The binder covered a surface of the DUF721 domain-containing protein from Actinomycetota where strands, a helix and neighbouring loops came together, presenting nonpolar side chains among charged residues and exposed backbone. The binder was a nanobody, and both chains are numbered sequentially here. Every structure and binding outcome described was computed rather than measured.

Target sequence: MESKYPTKINAEKNDLGINFSKSKKIDSYFSKNKYKWSDEISVGPVLNNTSVIYTESSRVKNLIELEEQKILIDIEKKAGVKLISIDVQILNNQQ

Starting nanobody: EVQLVESGGGVVQPGRSLRLSCAASGFTISSNNMHWVRQAPGKGLEWIGNIIVEDFQITNPSLKSLVTISRDDSTNTLYLQMNSLRAEDTAIYYCAKPVEDSYGPMRDGLEYYWGKGTLVTVSS

The predicted pose of the binder on its target:
Amino acid sequence: MESKYPTKINAEKNDLGINFSKSKKIDSYFSKNKYKWSDEISVGPVLNNTSVIYTESSRVKNLIELEEQKILIDIEKKAGVKLISIDVQILNNQQ
Amino acid sequence: EVQLVESGGGVVQPGRSLRLSCAASGFTISSNNMHWVRQAPGKGLEWIGNIIVEDFQITNPSLKSLVTISRDDSTNTLYLQMNSLRAEDTAIYYCAKPVEDSYGPMRDGLEYYWGKGTLVTVSS
Repeated sequence: MESKYPTKINAEKNDLGINFSKSKKIDSYFSKNKYKWSDEISVGPVLNNTSVIYTESSRVKNLIELEEQKILIDIEKKAGVKLISIDVQILNNQQ
Repeated sequence: EVQLVESGGGVVQPGRSLRLSCAASGFTISSNNMHWVRQAPGKGLEWIGNIIVEDFQITNPSLKSLVTISRDDSTNTLYLQMNSLRAEDTAIYYCAKPVEDSYGPMRDGLEYYWGKGTLVTVSS
């Protein structure tokens, strides 16, 4: 049976579709434009025109998803970055 | 052979700052997703954050106002800057490198190379 897992070949993974220029602009946008949940998130990279956001809270994830279209519009207006979506991922690394 | 050696721990007073170092060998820090993790007495592991290619860092939301991750490619060294330290920041601090690279936070089910850690004690 062939292994499903990739072999370890190198340490370089920058071709994962990450746009670092957009990622830095989105990080800056969320730092300057506060939401009720701003202290409960960390901004991840932009991957294939999707902004990744991390949170420990399912409530915050739901809030972001409800407001997604408004956030995307504001990002384009204020940061000049056109995104197609926001991907909110839950962290489970707290005691 | 991958090796990670943390240093810079010690006893500090609450409210002070401390910078930890992680000297890496056997690979290039700048080409890797590098993590800081800590374990307080009697607690599980807590992911602090990571730094990936292009120096993009992602920090645990509960800690992001208190910590900054950086690196120096010329010395192949990873840093953790901690500010406004509190008694609850007392822990053994580790740097970590994933066995198989990924951009995201530390996750269960992935394997990591770890150092021996450096102890930080915040005493009032």

At the outset, the nanobody's CDR2 loop lay across the target's helix at F20 to D27 and its strand at S42 to P45, while CDR3 reached target L16, I18 and Y54. Each design was made from, and compared with, the best one so far, called the baseline. Mutations always refer to the binder.

With D101→Y/Y103→L, predicted binding deteriorated from the starting baseline. Binder Y103 had rested against target L16, I18, P45 and L47, whereas leucine reached only I18, and the pose shifted. The new Y101 met target K13, where aspartate had lacked a steady partner, but this apparently could not repay the loss of a broad ring at 103.

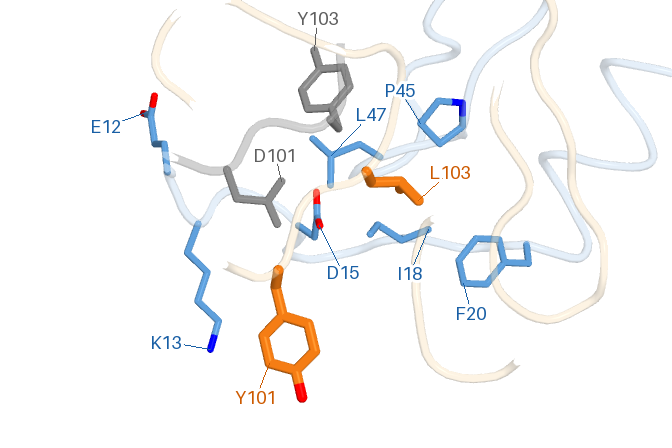
D101→Y/Y103→L is shown near target K13, I18, P45 and L47, with old side chains gray, new ones orange and target residues blue. Only one of the repeated predictions is pictured each time, with dashes for its possible hydrogen bonds; some don't hold up in repeat predictions, and the text doesn't count them.

Modelling suggested that F56→S/Y103→W cost a great deal of affinity. Binder F56 had bridged the target's helix (F20, S23, K24, D27) and strand (G44, P45), a span probably beyond serine. The variant could not be placed reliably, however, and the bulkier tryptophan may also have contributed.

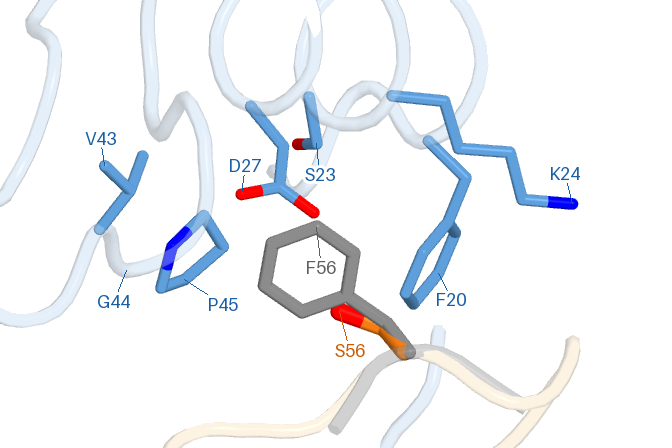
F56→S is laid onto the earlier pose beside target F20, K24, G44 and P45.

When E54→V/P105→Y was introduced, computed binding declined sharply, and the pose became uncertain. Binder E54 had touched target F20 and made a backbone hydrogen bond to K24, while P105 had nestled against target Y54 and L91. Tyrosine may have crowded that spot, though its effect could not be separated from the loss of the glutamate.

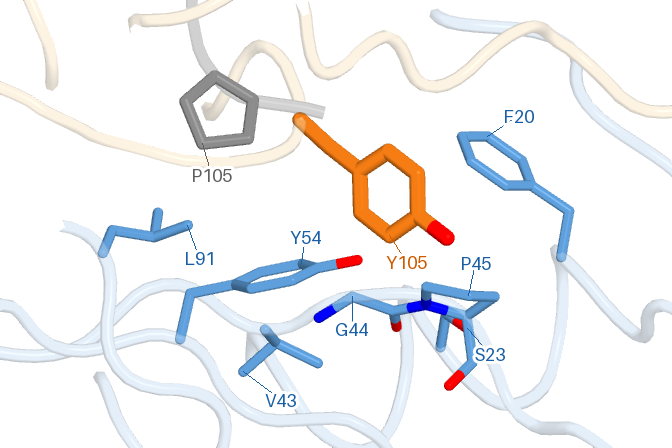
P105→Y appears with target P45, Y54 and L91.

For T59→E/P105→L, the prediction was a large loss of affinity, with no dependable bound arrangement. Binder T59 had held target S42 through a backbone hydrogen bond, which glutamate could in principle also make. Leucine at 105 remained nonpolar but lacked proline's restraint on the backbone, so a loosened CDR3 was one possible cause.

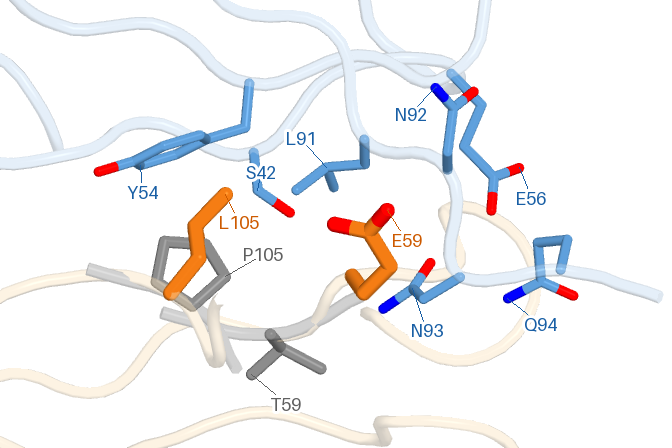
T59→E/P105→L is overlaid on the earlier pose near target S42, Y54 and L91.

With S31→H/P105→M, modelled binding fell far below the baseline, and the complex was poorly defined. Binder S31, in CDR1, had made no lasting contact. Suspicion therefore fell more on the exchange of a compact proline for flexible methionine beside target Y54 and L91, although the histidine was not cleared.

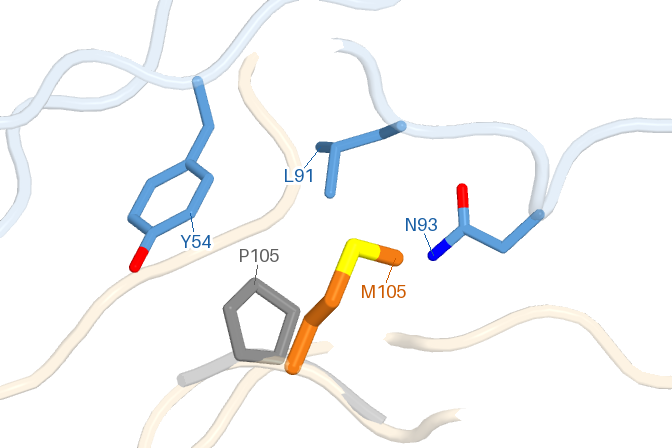
P105→M is set on the earlier pose beside target Y54, L91 and N93.

Calculations indicated that V53→E/D101→E greatly reduced affinity, leaving no trustworthy pose. Binder V53 had leaned on the ring of target F20, while D101 had no regular partner. A carboxylate is costly to strip of water and gains little from a phenyl face, which made position 53 the likelier source of trouble.

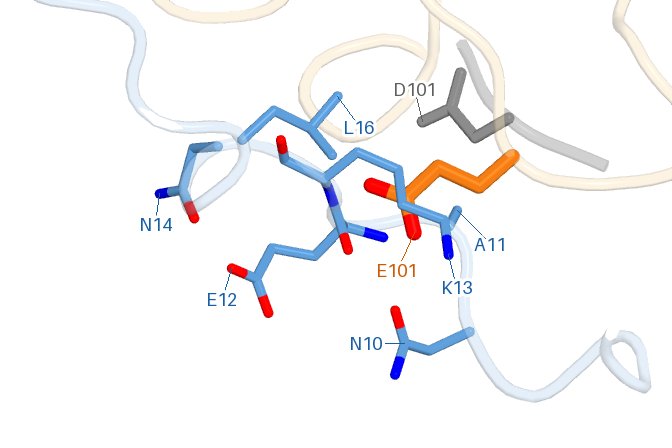
D101→E is superimposed on the earlier pose near target K13, N14 and L16.

When I58→Q/D101→E entered the baseline, predicted binding dropped steeply, and the nanobody's position was left in doubt. Binder I58 had covered target G44 and Y54. Glycine lets a neighbouring side chain approach the strand closely, and a polar amide probably suited that close fit less well than branched hydrocarbon.

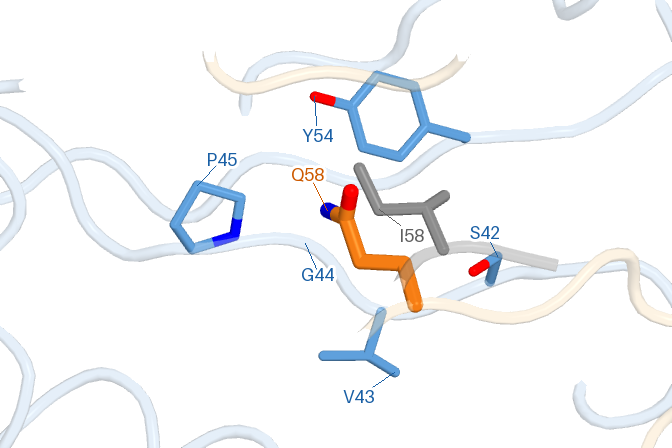
I58→Q is drawn with target V43, G44, P45 and Y54.

The expected result of I52→L/Q57→T was a gain in affinity. Binder L52 lay against target F20, as isoleucine had, and T57 grazed target V43, where glutamine had made no steady contact. The pose also shifted, so the altered side-chain shapes may have seated CDR2 better. Neither mutation could be credited alone, and both passed into the new baseline.

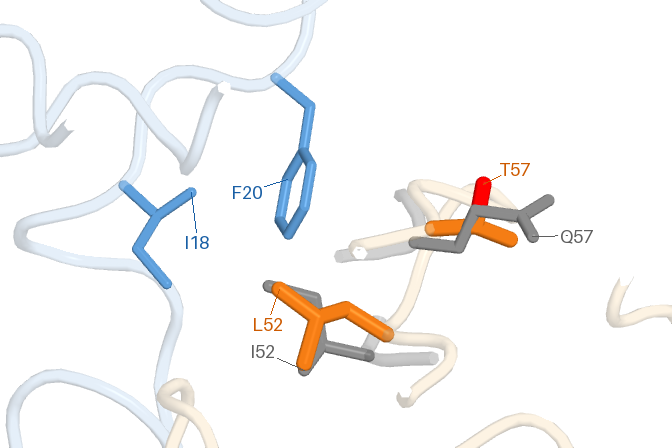
I52→L/Q57→T is shown with target I18 and F20.

With F56→N/S102→A, computed binding was far weaker than in this new baseline, and no convincing pose emerged. Binder S102 had had no stable contact to lose, whereas F56 had fitted among target F20, S23, K24, G44 and P45. Like serine before it, asparagine was presumably too small and polar for that space.

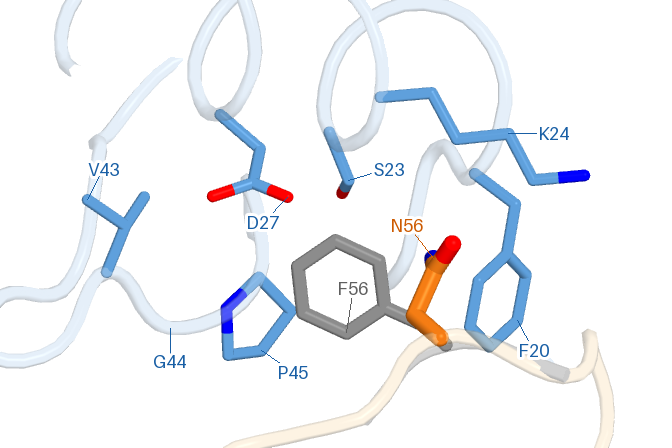
F56→N is laid onto the earlier pose among target F20, S23, K24 and P45.

Modelling pointed to a loss of affinity upon F56→Y/S102→T. Tyrosine kept most of the ring's neighbours and hydrogen-bonded to the backbone of target V43, while binder T102 brushed target I9 and D101 settled against it. However, the ring left target P45, and binder E54 lost both its backbone hydrogen bond and the salt bridge it had by then formed with target K24. Accommodating the hydroxyl may have cost more than its new bond returned.

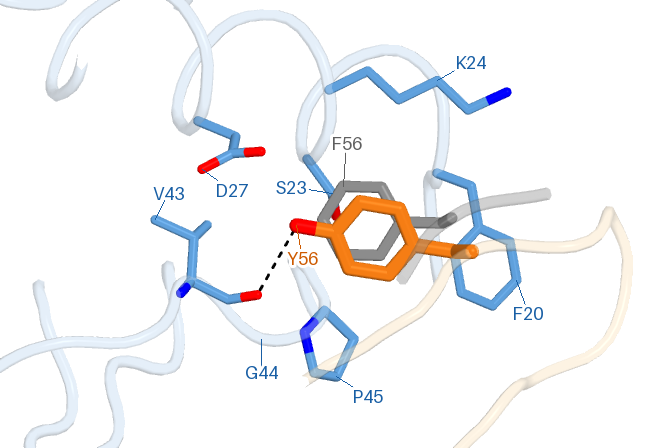
F56→Y appears among target F20, K24, V43 and P45.

When T59→L/P105→V was introduced, predicted binding declined severely. The model was too uncertain to show what became of the backbone bond to target S42 or the contacts with Y54 and L91. Valine is close to proline in size, which suggested that the ring's geometry mattered, although leucine at 59 may have shared the blame.

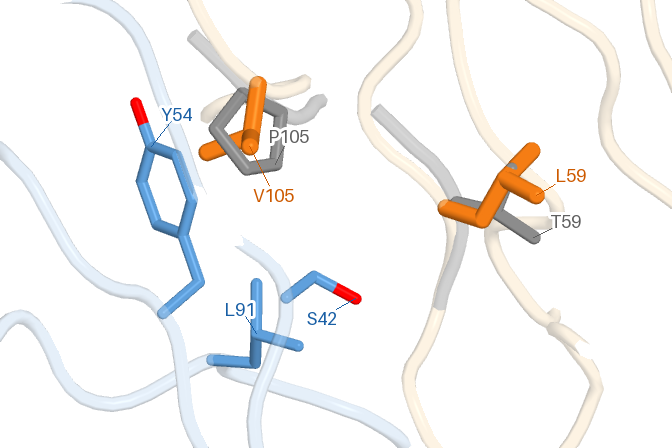
T59→L/P105→V is overlaid on the earlier pose beside target S42, Y54 and L91.

For T59→Y/D101→E, the forecast was no real difference in affinity, and the baseline stayed as it was. Binder Y59 preserved the bond to target S42, as befitted an interaction made through the backbone. E101 lay against target L16, where aspartate had only skimmed K13, but binder P61 lost contact with target S42. Gain and loss may have cancelled.

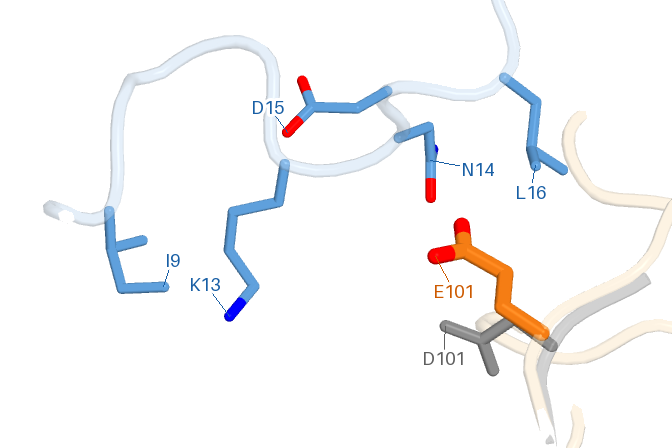
D101→E is drawn near target I9, K13 and L16.

With D101→Y/S102→E, modelled binding deteriorated greatly, and the nanobody could not be positioned with confidence. The original residues had offered only a glancing contact between binder D101 and target K13, so the contacts did not explain a loss of this size.

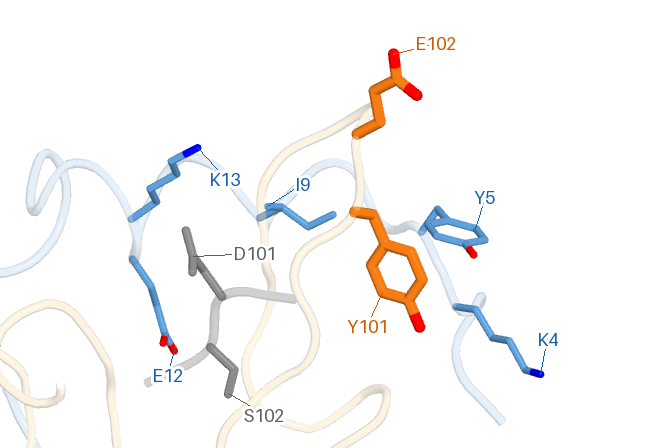
D101→Y/S102→E is set on the earlier pose near target I9, E12 and K13.

Calculations suggested that the binder gained affinity upon V53→L/D101→E. Binder L53 kept the contact with target F20 while offering a larger nonpolar side chain. E101, a methylene longer than aspartate, lay along target K13 and L16 instead of merely grazing K13. Added reach at either position could have helped, and both mutations were carried into the baseline.

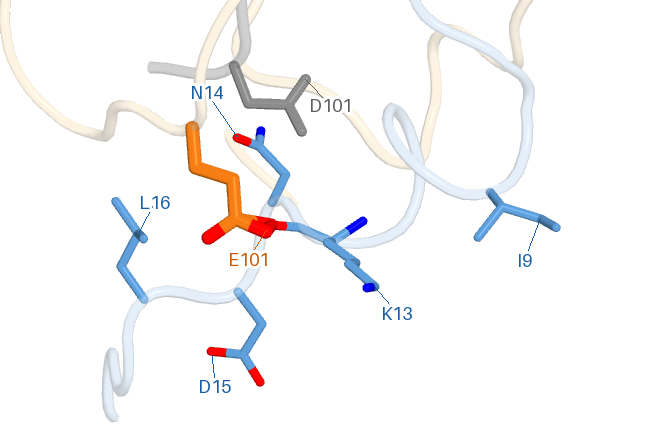
D101→E is shown beside target K13, D15 and L16.

When N32→L/E54→V was added to that baseline, predicted binding declined. Binder position 32 had no persistent contact in either form. V54 still touched target F20, lay against K24 and kept the backbone hydrogen bond, but it could not form glutamate's salt bridge with that lysine. The missing charge pair was the most plausible cause.

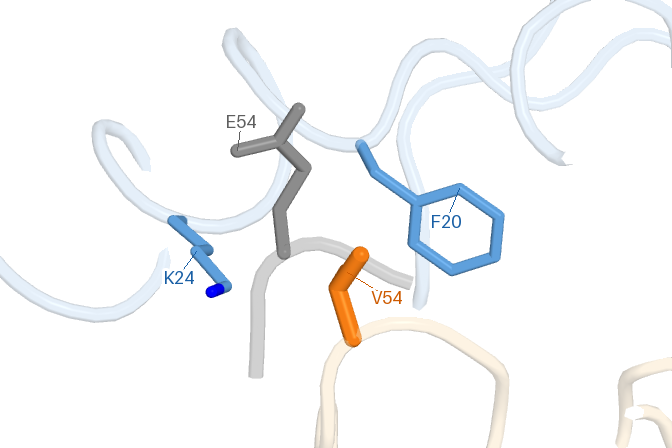
E54→V appears with target F20 and K24.

The computed outcome of S102→I/Y103→M was a loss of affinity. Binder I102 gained a contact with target K13, but M103 met only target D15 and I18, giving up tyrosine's hold on L16, P45 and L47. As with leucine earlier, a side chain without a ring seemed unable to join the target's loop and strand.

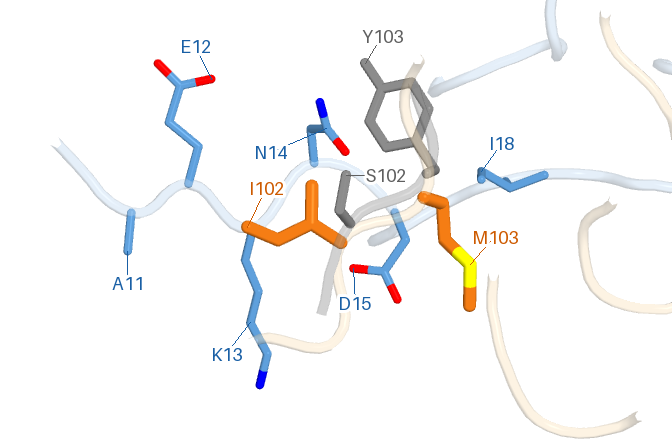
S102→I/Y103→M is shown near target K13, D15 and I18, with the old binder laid onto the new pose.

The best design overall carried I52→L/V53→L/Q57→T/D101→E. Its predicted binding was far better than that of the start, and its interface was modelled with moderate confidence.

Final nanobody: EVQLVESGGGVVQPGRSLRLSCAASGFTISSNNMHWVRQAPGKGLEWIGNILLEDFTITNPSLKSLVTISRDDSTNTLYLQMNSLRAEDTAIYYCAKPVEESYGPMRDGLEYYWGKGTLVTVSS

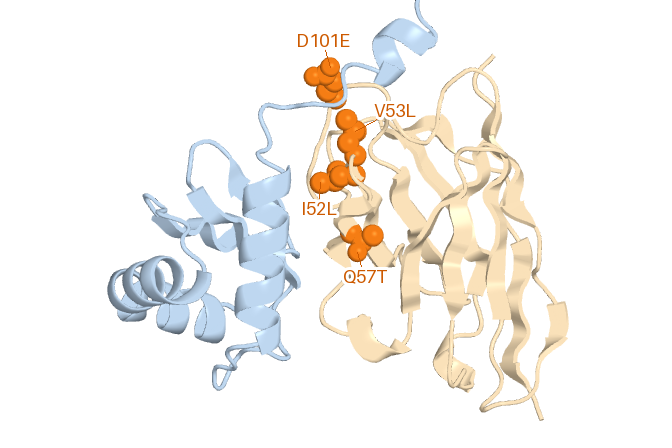
The whole final complex is shown with the target pale blue, the binder pale orange and the side chains of I52→L/V53→L/Q57→T/D101→E as orange spheres.

The predictions favored a binder that gathered nonpolar CDR2 side chains around target F20, with leucines at 52 and 53 and phenylalanine at 56 bridging helix and strand. Beside them, they favored glutamate at 54 to pair with target K24, threonine at 57, and isoleucine at 58 over target G44 and Y54. Binder position 59 bonded through its backbone and accepted tyrosine in one design. The binder's framework residues W47, P61 and K64 also met the target but were never varied.

In CDR3, the preferred combination was glutamate at 101 along target K13 and L16, tyrosine at 103 across target L16, I18, P45 and L47, and proline at 105 against target Y54 and L91. Because mutations came in pairs, each preference remained an inference. Within that limit, the predictions argued against charged or polar residues at binder positions 53 and 58, a small polar side chain or added hydroxyl at 56, loss of the charge at 54, tyrosine at 101, and replacement of Y103 or P105.